# Reading a Helical Binder Against a Glutaredoxin

The target is a glutaredoxin from Flavonifractor plautii, one of a family of small proteins that carry out thiol-disulfide chemistry. The binder is a three-helix miniprotein. Every structure and every outcome here is computed by a structure prediction model, and none has been checked by experiment.

Target sequence: MAIKVYGSNICPGTMRFVSILTAHGIMPQFINVTGSIDHLKEFITFRDTSPLYDGMRGSGAIGFPLVQLEDGTYTRDVNTVLAGLGIDEKMEFSK

Starting binder sequence: SSAENMKEFFGMLTDEQRIDLIRSIVKRFGKMSTENQKKVLRMLLVMMKAVKDEKLFEEVYRSVMNNASPEARELVREFRREWDAMKRQ

Structure prediction before any mutation:
Amino acid sequence: MAIKVYGSNICPGTMRFVSILTAHGIMPQFINVTGSIDHLKEFITFRDTSPLYDGMRGSGAIGFPLVQLEDGTYTRDVNTVLAGLGIDEKMEFSK
Amino acid sequence: SSAENMKEFFGMLTDEQRIDLIRSIVKRFGKMSTENQKKVLRMLLVMMKAVKDEKLFEEVYRSVMNNASPEARELVREFRREWDAMKRQ
């Protein structure tokens, strides 16, 4: 099964992450949270209770992208995902 | 399927984002392993068929042919043949 990426086509970090995956021959299932009410509900339901979002809920930060690996494990750490796939490229986060 | 996932994702993008994505992938093509070049050519074909832009296709084709490993070159020729066949329909 492909990995799933929850994010938005209007989120630059989401788009850059998907472009790196695509450039290495990995075709994620992209769940566009801003393109479907059902996808939005799915993401919010997860975000409401997941420990991955502790300290973020109530801050205004969204927390994209969210990745579900093939083993069902969720993570927000995109560079660990890239390394685990054998991709030596890393995302830089602007400060 | 993976191809259908990519078609759906690509369909959500603006034209500018589509071009940016294609160019981002092509920029990385020469650094890919042979195995990844082969996988990426298949995905690029899906994207190029959806865009249907001859000028962009010629740019992409030139870049990937110039940077393909020897083992991937036949797939680059197939990439072109598939594009040309699509245009005749």

The site poses a mixed chemical problem. Target residues Met15, Val18, Met27 and Phe30 offer greasy surface, but polar Asn9, Ser19 and Asn32 lie among them, along with exposed backbone that can hydrogen bond. Charged Arg16 and Glu89 sit there too. A binder has to cover the greasy parts without leaving the polar ones unsatisfied.

In the starting model, the binder's helix 1 lays Met6 on target Met27 and Phe9 on Met15, Val18 and Phe30. Helix 2 places Arg28 in a salt bridge with target Glu89, and helix 3 lines up against target residues Ala23 to Met27. Each round makes one substitution in the parent sequence, meaning the best design so far.

## Ser2Arg

Here Ser2Arg, near the start of helix 1, is examined. Binding to the target is predicted to be essentially unaffected, so the parent sequence stays as it is. Ser2 hardly meets target Met27, whereas Arg2 lies against Ala2 and Met27. The pose also shifts: binder Asn5 gains a hydrogen bond to the backbone of Phe30, while Met12 and Gln17 lose theirs to Asn9. These gains and losses may roughly offset each other.

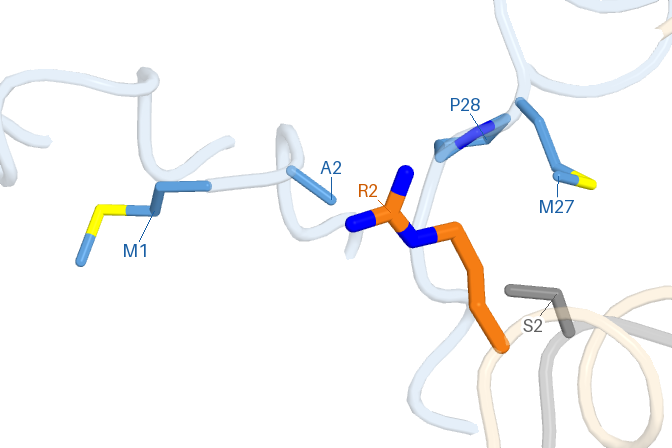
Ser2Arg, with the old side chain gray, the new one orange and target residues Met1, Ala2, Met27 and Pro28 blue; the old binder is laid onto the new pose. Dashes in these pictures mark polar contacts in a single prediction; the description keeps to bonds found in a majority of the models.

## Phe9Trp

For Phe9Trp, in the middle of helix 1, the model expects binding to fall by a large margin, and Phe9 is kept. Phe9 packs against target Met15, Val18 and Phe30. Trp9 still reaches Val18 and Phe30 but loses Met15, and the neighboring Met12 loses its own contact with Phe30. Trp is as greasy as this spot could ask for, so its larger size is the likelier difficulty.

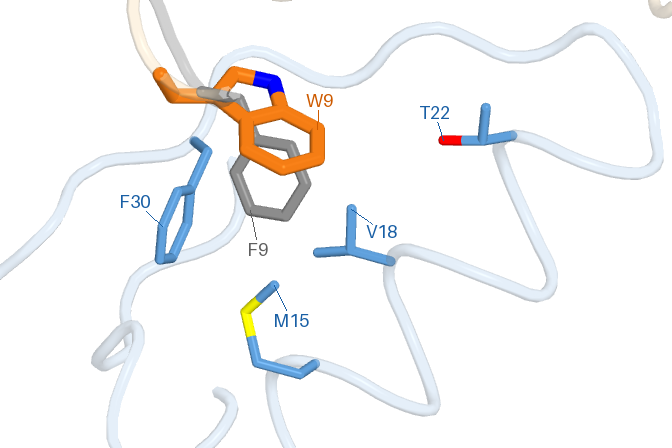
Phe9Trp beside target residues Met15, Val18, Thr22 and Phe30.

## Phe9His

Compared with the parent sequence, Phe9His produces much looser predicted binding, and Phe9 stays again. The model no longer places the binder with any confidence, so there are no reliable new contacts to read. His keeps an aromatic ring but is smaller and more polar than Phe. A plausible inference is that it gives up too much greasy contact with Met15, Val18 and Phe30.

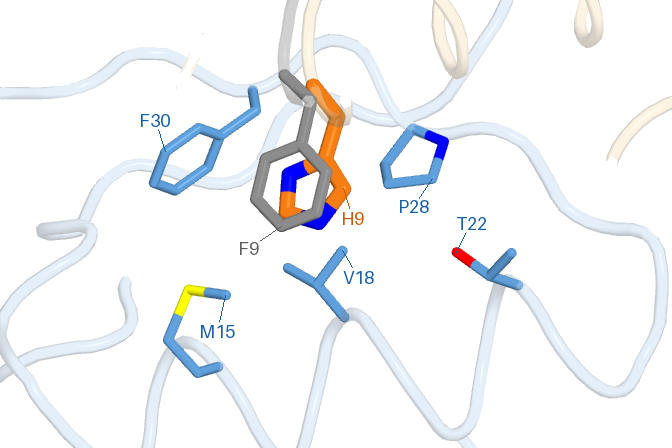
Phe9His laid onto the earlier design's pose, near target residues Met15, Val18, Thr22, Pro28 and Phe30.

## Asn5His

The model says Asn5His leaves the interface with the target about as strong as before, and the parent sequence does not change. Asn5, on helix 1, only grazes target residues Ala2, Met27, Pro28 and Gln29. His5 settles against the last three and forms a hydrogen bond to the backbone of Met27. On paper that is a richer set of contacts, and nothing in them explains why the prediction fails to improve.

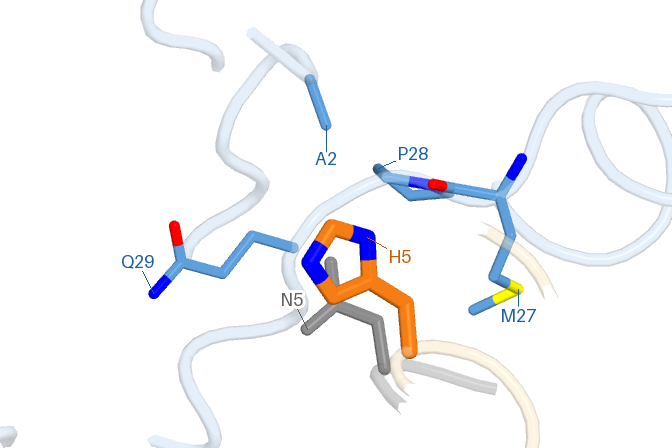
Asn5His beside target residues Ala2, Met27, Pro28 and Gln29.

## Asn5Glu

Here Asn5Glu is examined at the same position. Binding to the target is predicted to be plainly diminished, so Asn5 remains. Glu5 touches Met27, Pro28 and Gln29 as lightly as Asn5 did, and it no longer reaches Ala2. The contacts change little, but the charge changes from neutral to negative. This stretch of the target may simply offer nothing to balance an acid.

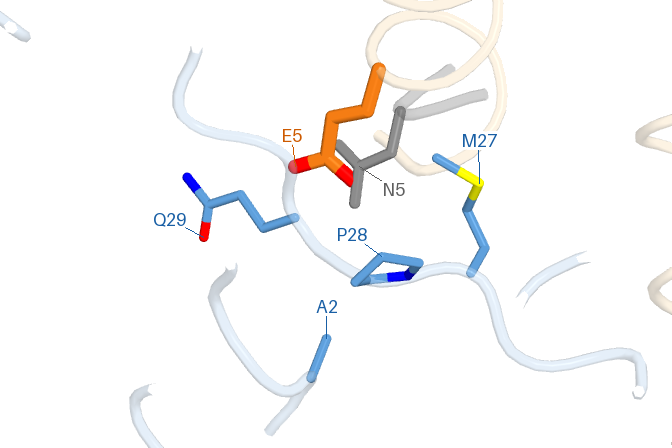
Asn5Glu beside target residues Ala2, Met27, Pro28 and Gln29.

## Met6Lys

For Met6Lys, one residue further along helix 1, the model expects a large fall in binding, and Met6 is retained. Met6 rests on target Met27, one greasy side chain against another. With Lys6 the model cannot settle on a trustworthy placement for the binder. The likely reason is that a charged group is costly to bury against a greasy partner.

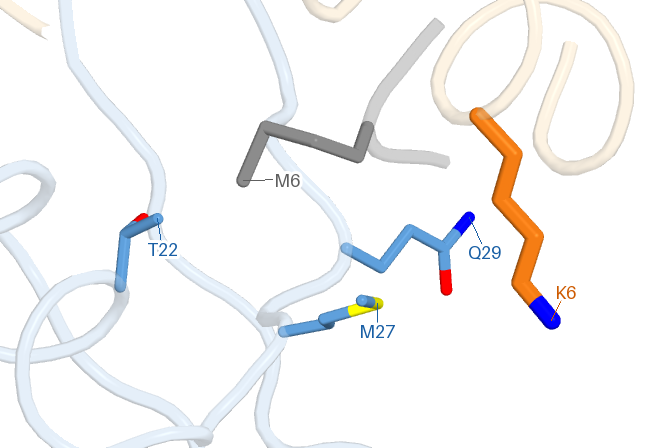
Met6Lys laid onto the earlier design's pose, near target residues Thr22, Met27 and Gln29.

## Asn5Arg

Asn5Arg, compared with the parent sequence, produces tighter predicted binding, and it is carried forward. Where Asn5 makes only glancing contact, Arg5 packs against target Ala2 and Gln29 and forms a hydrogen bond to the backbone of Met27. Arg is long enough to cover neighboring residues while its charged end stays polar, which may suit this edge of the site. From here on, the parent sequence contains Arg5.

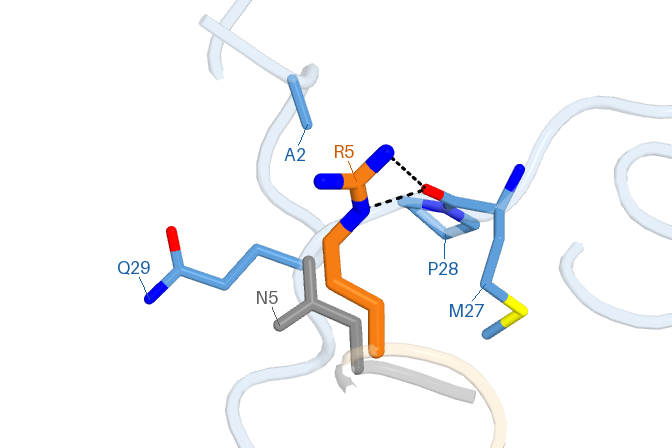
Asn5Arg beside target residues Ala2, Met27, Pro28 and Gln29.

## Leu21His

The model says Leu21His, on helix 2, strengthens the interface with the target, and it joins Arg5 in the parent sequence. Leu21 packs only on target Ser19. His21 keeps that contact and adds Val18. Its ring is flat enough to lie on a greasy residue and polar enough to sit comfortably beside a serine, so a mixed side chain may fit this mixed patch better than a purely greasy one.

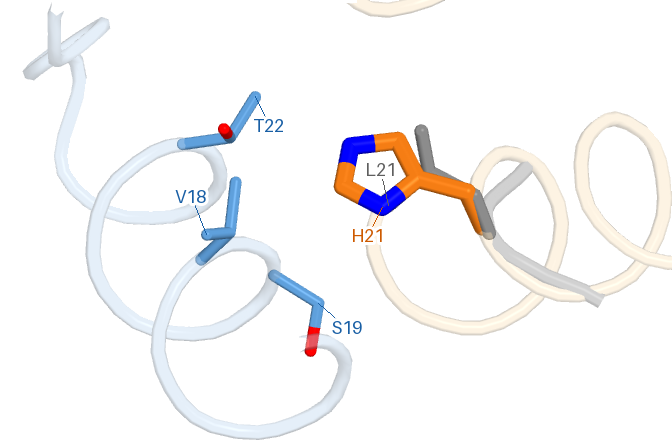
Leu21His beside target residues Val18, Ser19 and Thr22.

## Leu13Gln

Here Leu13Gln, in the loop after helix 1, is examined. Binding to the target is predicted to be greatly diminished, so Leu13 stays. Leu13 packs on target Met15. Gln13 gives that up for a hydrogen bond to Ser19, and the surroundings rearrange: Met12 and Gln17 lose their hydrogen bonds to Asn9, and Arg5 leaves Ala2. The new polar contact apparently does not repay the lost greasy one and the changes around it.

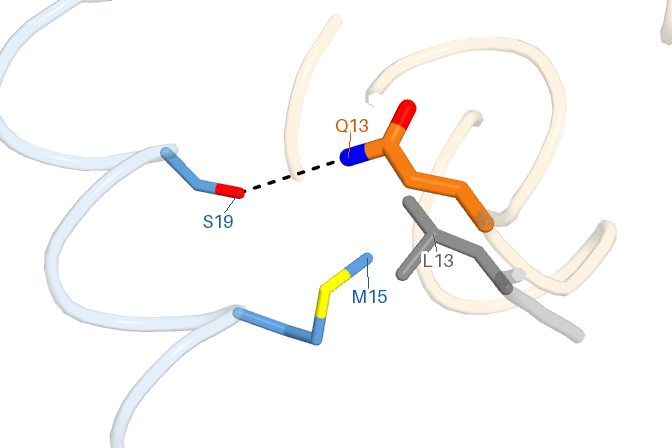
Leu13Gln beside target residues Met15 and Ser19, with the old binder laid onto the new pose.

## Met6Trp

For Met6Trp, the model expects binding to fall, though not drastically, and Met6 is kept. Trp6 still packs on target Met27, so the direct contact survives. The differences lie elsewhere: Lys39 and Met43, on helix 3, both lose Gly25, and His21 trades Val18 for Thr22. A bulkier side chain may be nudging the helices away from their preferred seat.

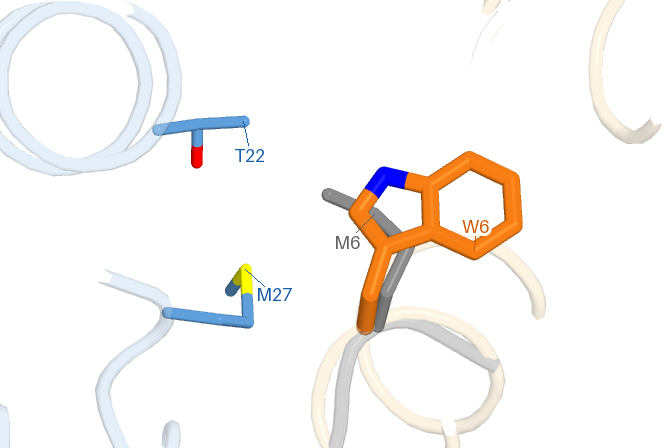
Met6Trp beside target residues Thr22 and Met27.

## Arg5Phe

Arg5Phe, compared with the parent sequence, produces far looser predicted binding, so Arg5 stays. Phe5 is hardly idle: it packs on target Thr22, Met27, Pro28 and Phe30. But it loses Ala2, Gln29 and the hydrogen bond to the backbone of Met27. Nearby, Phe9 loses Met27 and His21 loses Val18. Phe5 seems to crowd into greasy surface that its neighbors were already using.

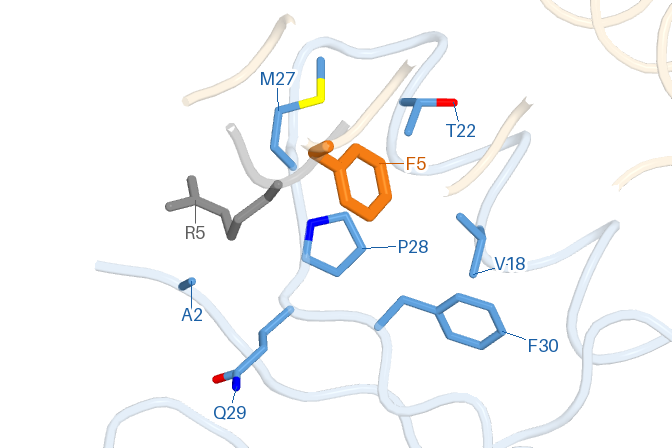
Arg5Phe beside target residues Ala2, Val18, Thr22, Met27, Pro28, Gln29 and Phe30.

## Met12Gln

The model says Met12Gln, near the end of helix 1, leaves the interface with the target essentially intact, and the parent sequence is unchanged. Met12 packs on target Phe30 and Asn32. Gln12 drops Phe30 but keeps Asn32 and adds a hydrogen bond to it. The bond from the binder's own backbone to Asn9 survives the swap. Here, polar contact seems able to stand in for greasy contact.

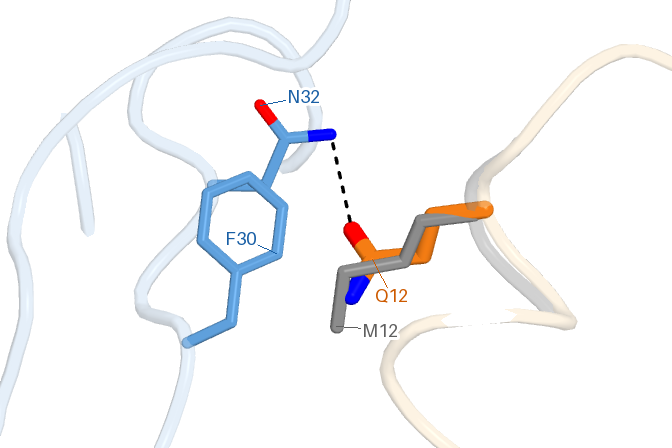
Met12Gln beside target residues Phe30 and Asn32.

## Gln17Thr

Here Gln17Thr, on helix 2, is examined. Binding to the target is predicted to be severely diminished, and Gln17 is retained. Gln17 forms hydrogen bonds to both the backbone and the side chain of target Asn9. Thr17 only brushes Asn9 and Met15. Thr is polar too, but it is shorter, so loss of reach is the natural inference.

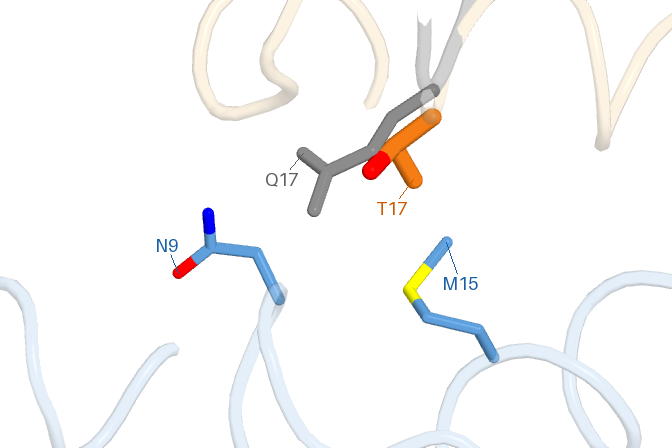
Gln17Thr beside target residues Asn9 and Met15.

## Met32Gln

For Met32Gln, in the loop between helices 2 and 3, the model expects binding to rise, and the substitution is carried forward. Met32 packs on target Ala23. Gln32 keeps that contact and also lies against His24. A long, polar side chain may suit a spot where a small greasy residue sits next to a polar ring. The parent sequence now holds Arg5, His21 and Gln32.

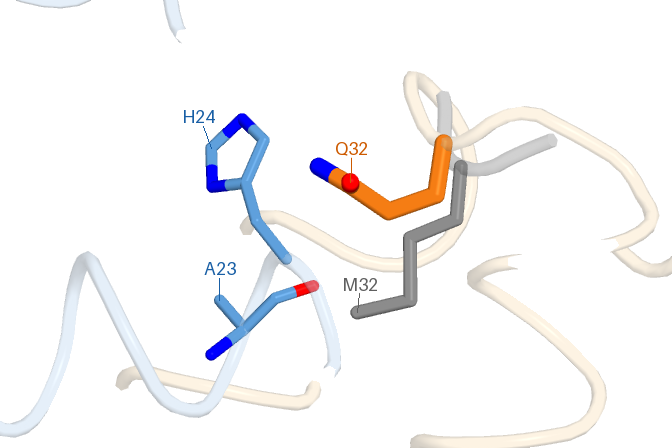
Met32Gln beside target residues Ala23 and His24.

## Asn36Gln

Asn36Gln, on helix 3, produces predicted binding equivalent to that of the parent sequence, which therefore stands. Asn36 packs on target His24 and makes a hydrogen bond to its backbone. Gln36 keeps the packing but loses the bond. Since the prediction hardly moves, that bond may contribute little here.

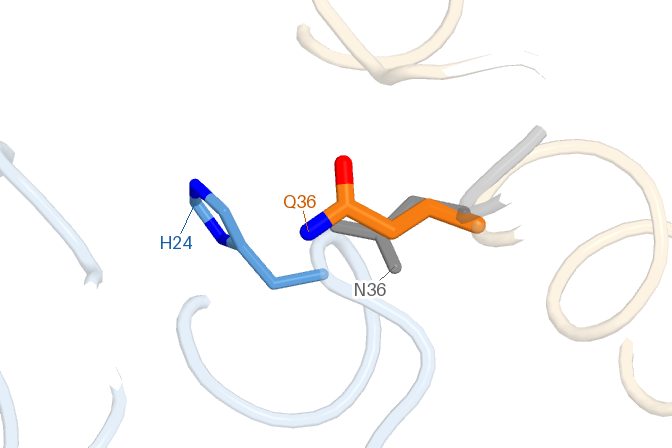
Asn36Gln beside target residue His24.

## Val40Ile

The model says Val40Ile, one turn further along helix 3, leaves the interface with the target about as strong as it was, and Val40 is kept. Ile40 holds on to target Ala23 and adds Gly25. His21 gains contact with Thr22, while Gln32 loses its packing on Ala23. One extra carbon is a small change, and the mixed shifts around it may largely cancel.

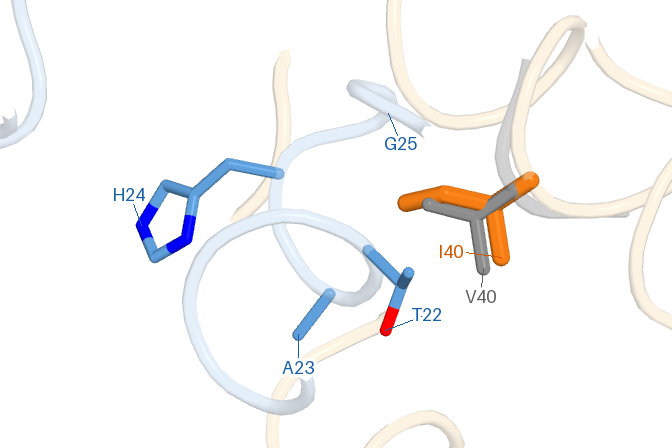
Val40Ile beside target residues Thr22, Ala23, His24 and Gly25.

## Asn36Ile

Here Asn36Ile is examined. Binding to the target is predicted to be nearly unaffected, so Asn36 remains. Ile36 still packs on target His24, again without the hydrogen bond to its backbone. Gln32 now bonds to His24 but leaves Ala23. Polar or greasy, the side chain at this position appears to matter little as long as it covers His24.

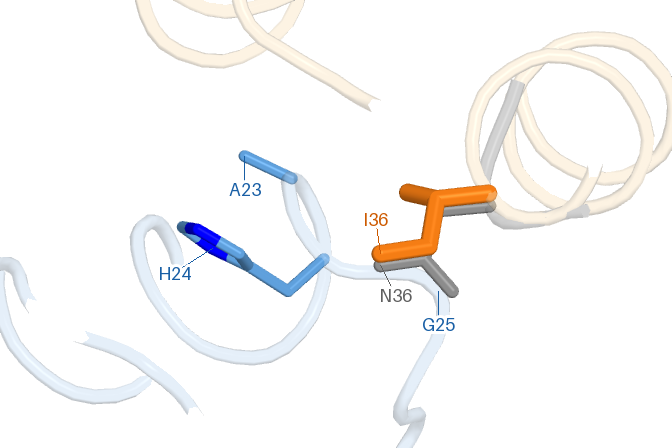
Asn36Ile beside target residues Ala23, His24 and Gly25.

## Arg5Lys

For Arg5Lys, the model expects binding to hold at about the same level, and Arg5 stays. Lys5 packs on target Ala2, Met27, Pro28 and Gln29, but lacks Arg5's hydrogen bond to the backbone of Met27. Both side chains are long and positively charged, and those shared traits may count for more than that one bond.

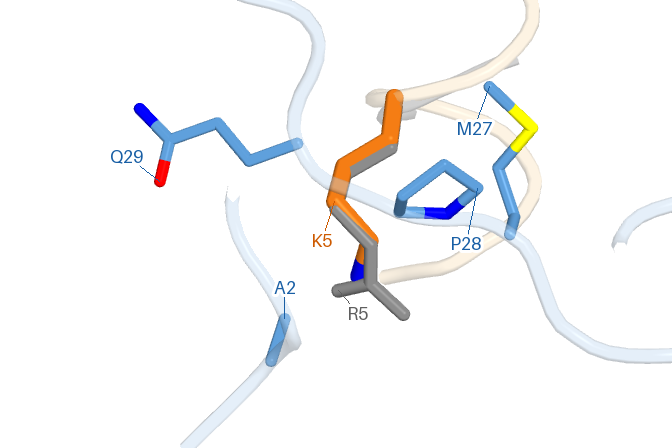
Arg5Lys beside target residues Ala2, Met27, Pro28 and Gln29.

## Leu13Pro

Leu13Pro, compared with the parent sequence, produces far looser predicted binding, and Leu13 is kept. Pro13 has no lasting contact with the target, and the whole binder is placed differently. Pro restricts the backbone and is smaller than Leu, so either the loop's shape or the lost packing on Met15 could be responsible.

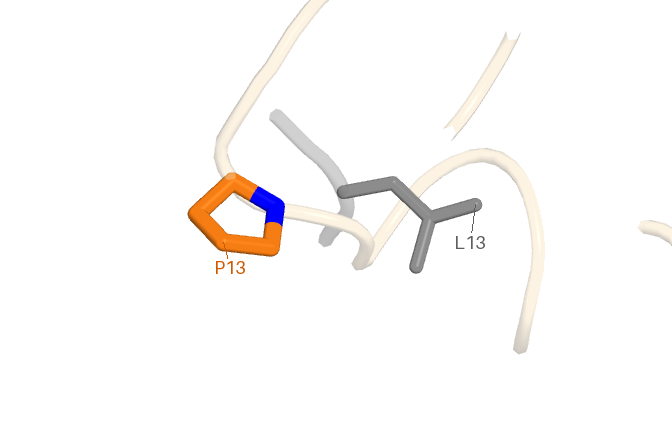
Leu13Pro, with the old binder laid onto the new pose and no target residue close enough to be drawn.

## The best design

The best design carries Asn5Arg, Leu21His and Met32Gln, and its predicted binding is far stronger than that of the starting binder.

Final binder sequence: SSAERMKEFFGMLTDEQRIDHIRSIVKRFGKQSTENQKKVLRMLLVMMKAVKDEKLFEEVYRSVMNNASPEARELVREFRREWDAMKRQ

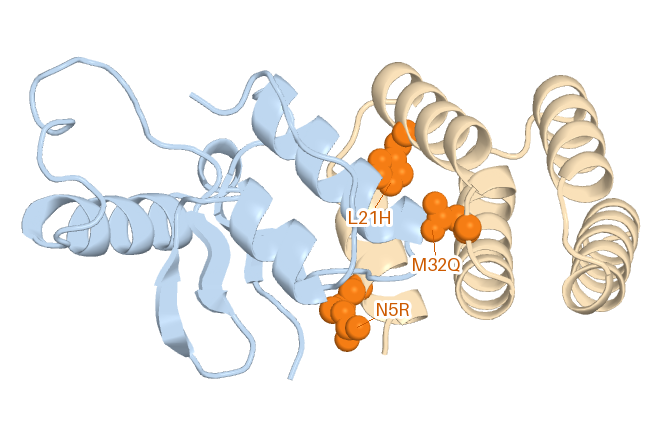
The whole final complex, with the target pale blue, the binder pale orange and the side chains that differ from the start shown as orange spheres.

## What this target wants from a binder

The predictions favor a greasy core on helix 1 and the loop after it. Position 9 wants Phe, since both a larger and a more polar ring cost a great deal. Position 6 wants Met against target Met27; Lys is much worse there and Trp is moderately worse. Position 13 wants Leu on target Met15, and neither Gln nor Pro replaces it.

Around that core, the predictions favor side chains that can do two things at once. Position 5 does best with a long, positive residue, Arg or Lys, and does poorly with Glu or Phe. Position 17 wants the reach of Gln toward target Asn9, though only Thr has been tried in its place. His at position 21 and Gln at position 32 each improve on a greasy residue where the target surface is mixed.

Positions 12, 36 and 40 tolerate the changes tried, so they are reasonable places to adjust other properties. Arg28 keeps its salt bridge with target Glu89 in the final model, but it was never varied, so its importance remains open.

The main things to avoid are charge against target Met27, extra bulk on helix 1, and trading greasy contact with Met15 for a lone hydrogen bond. A new contact is not a gain in itself: Phe5 and Gln13 both make new ones and are still predicted to bind far more weakly.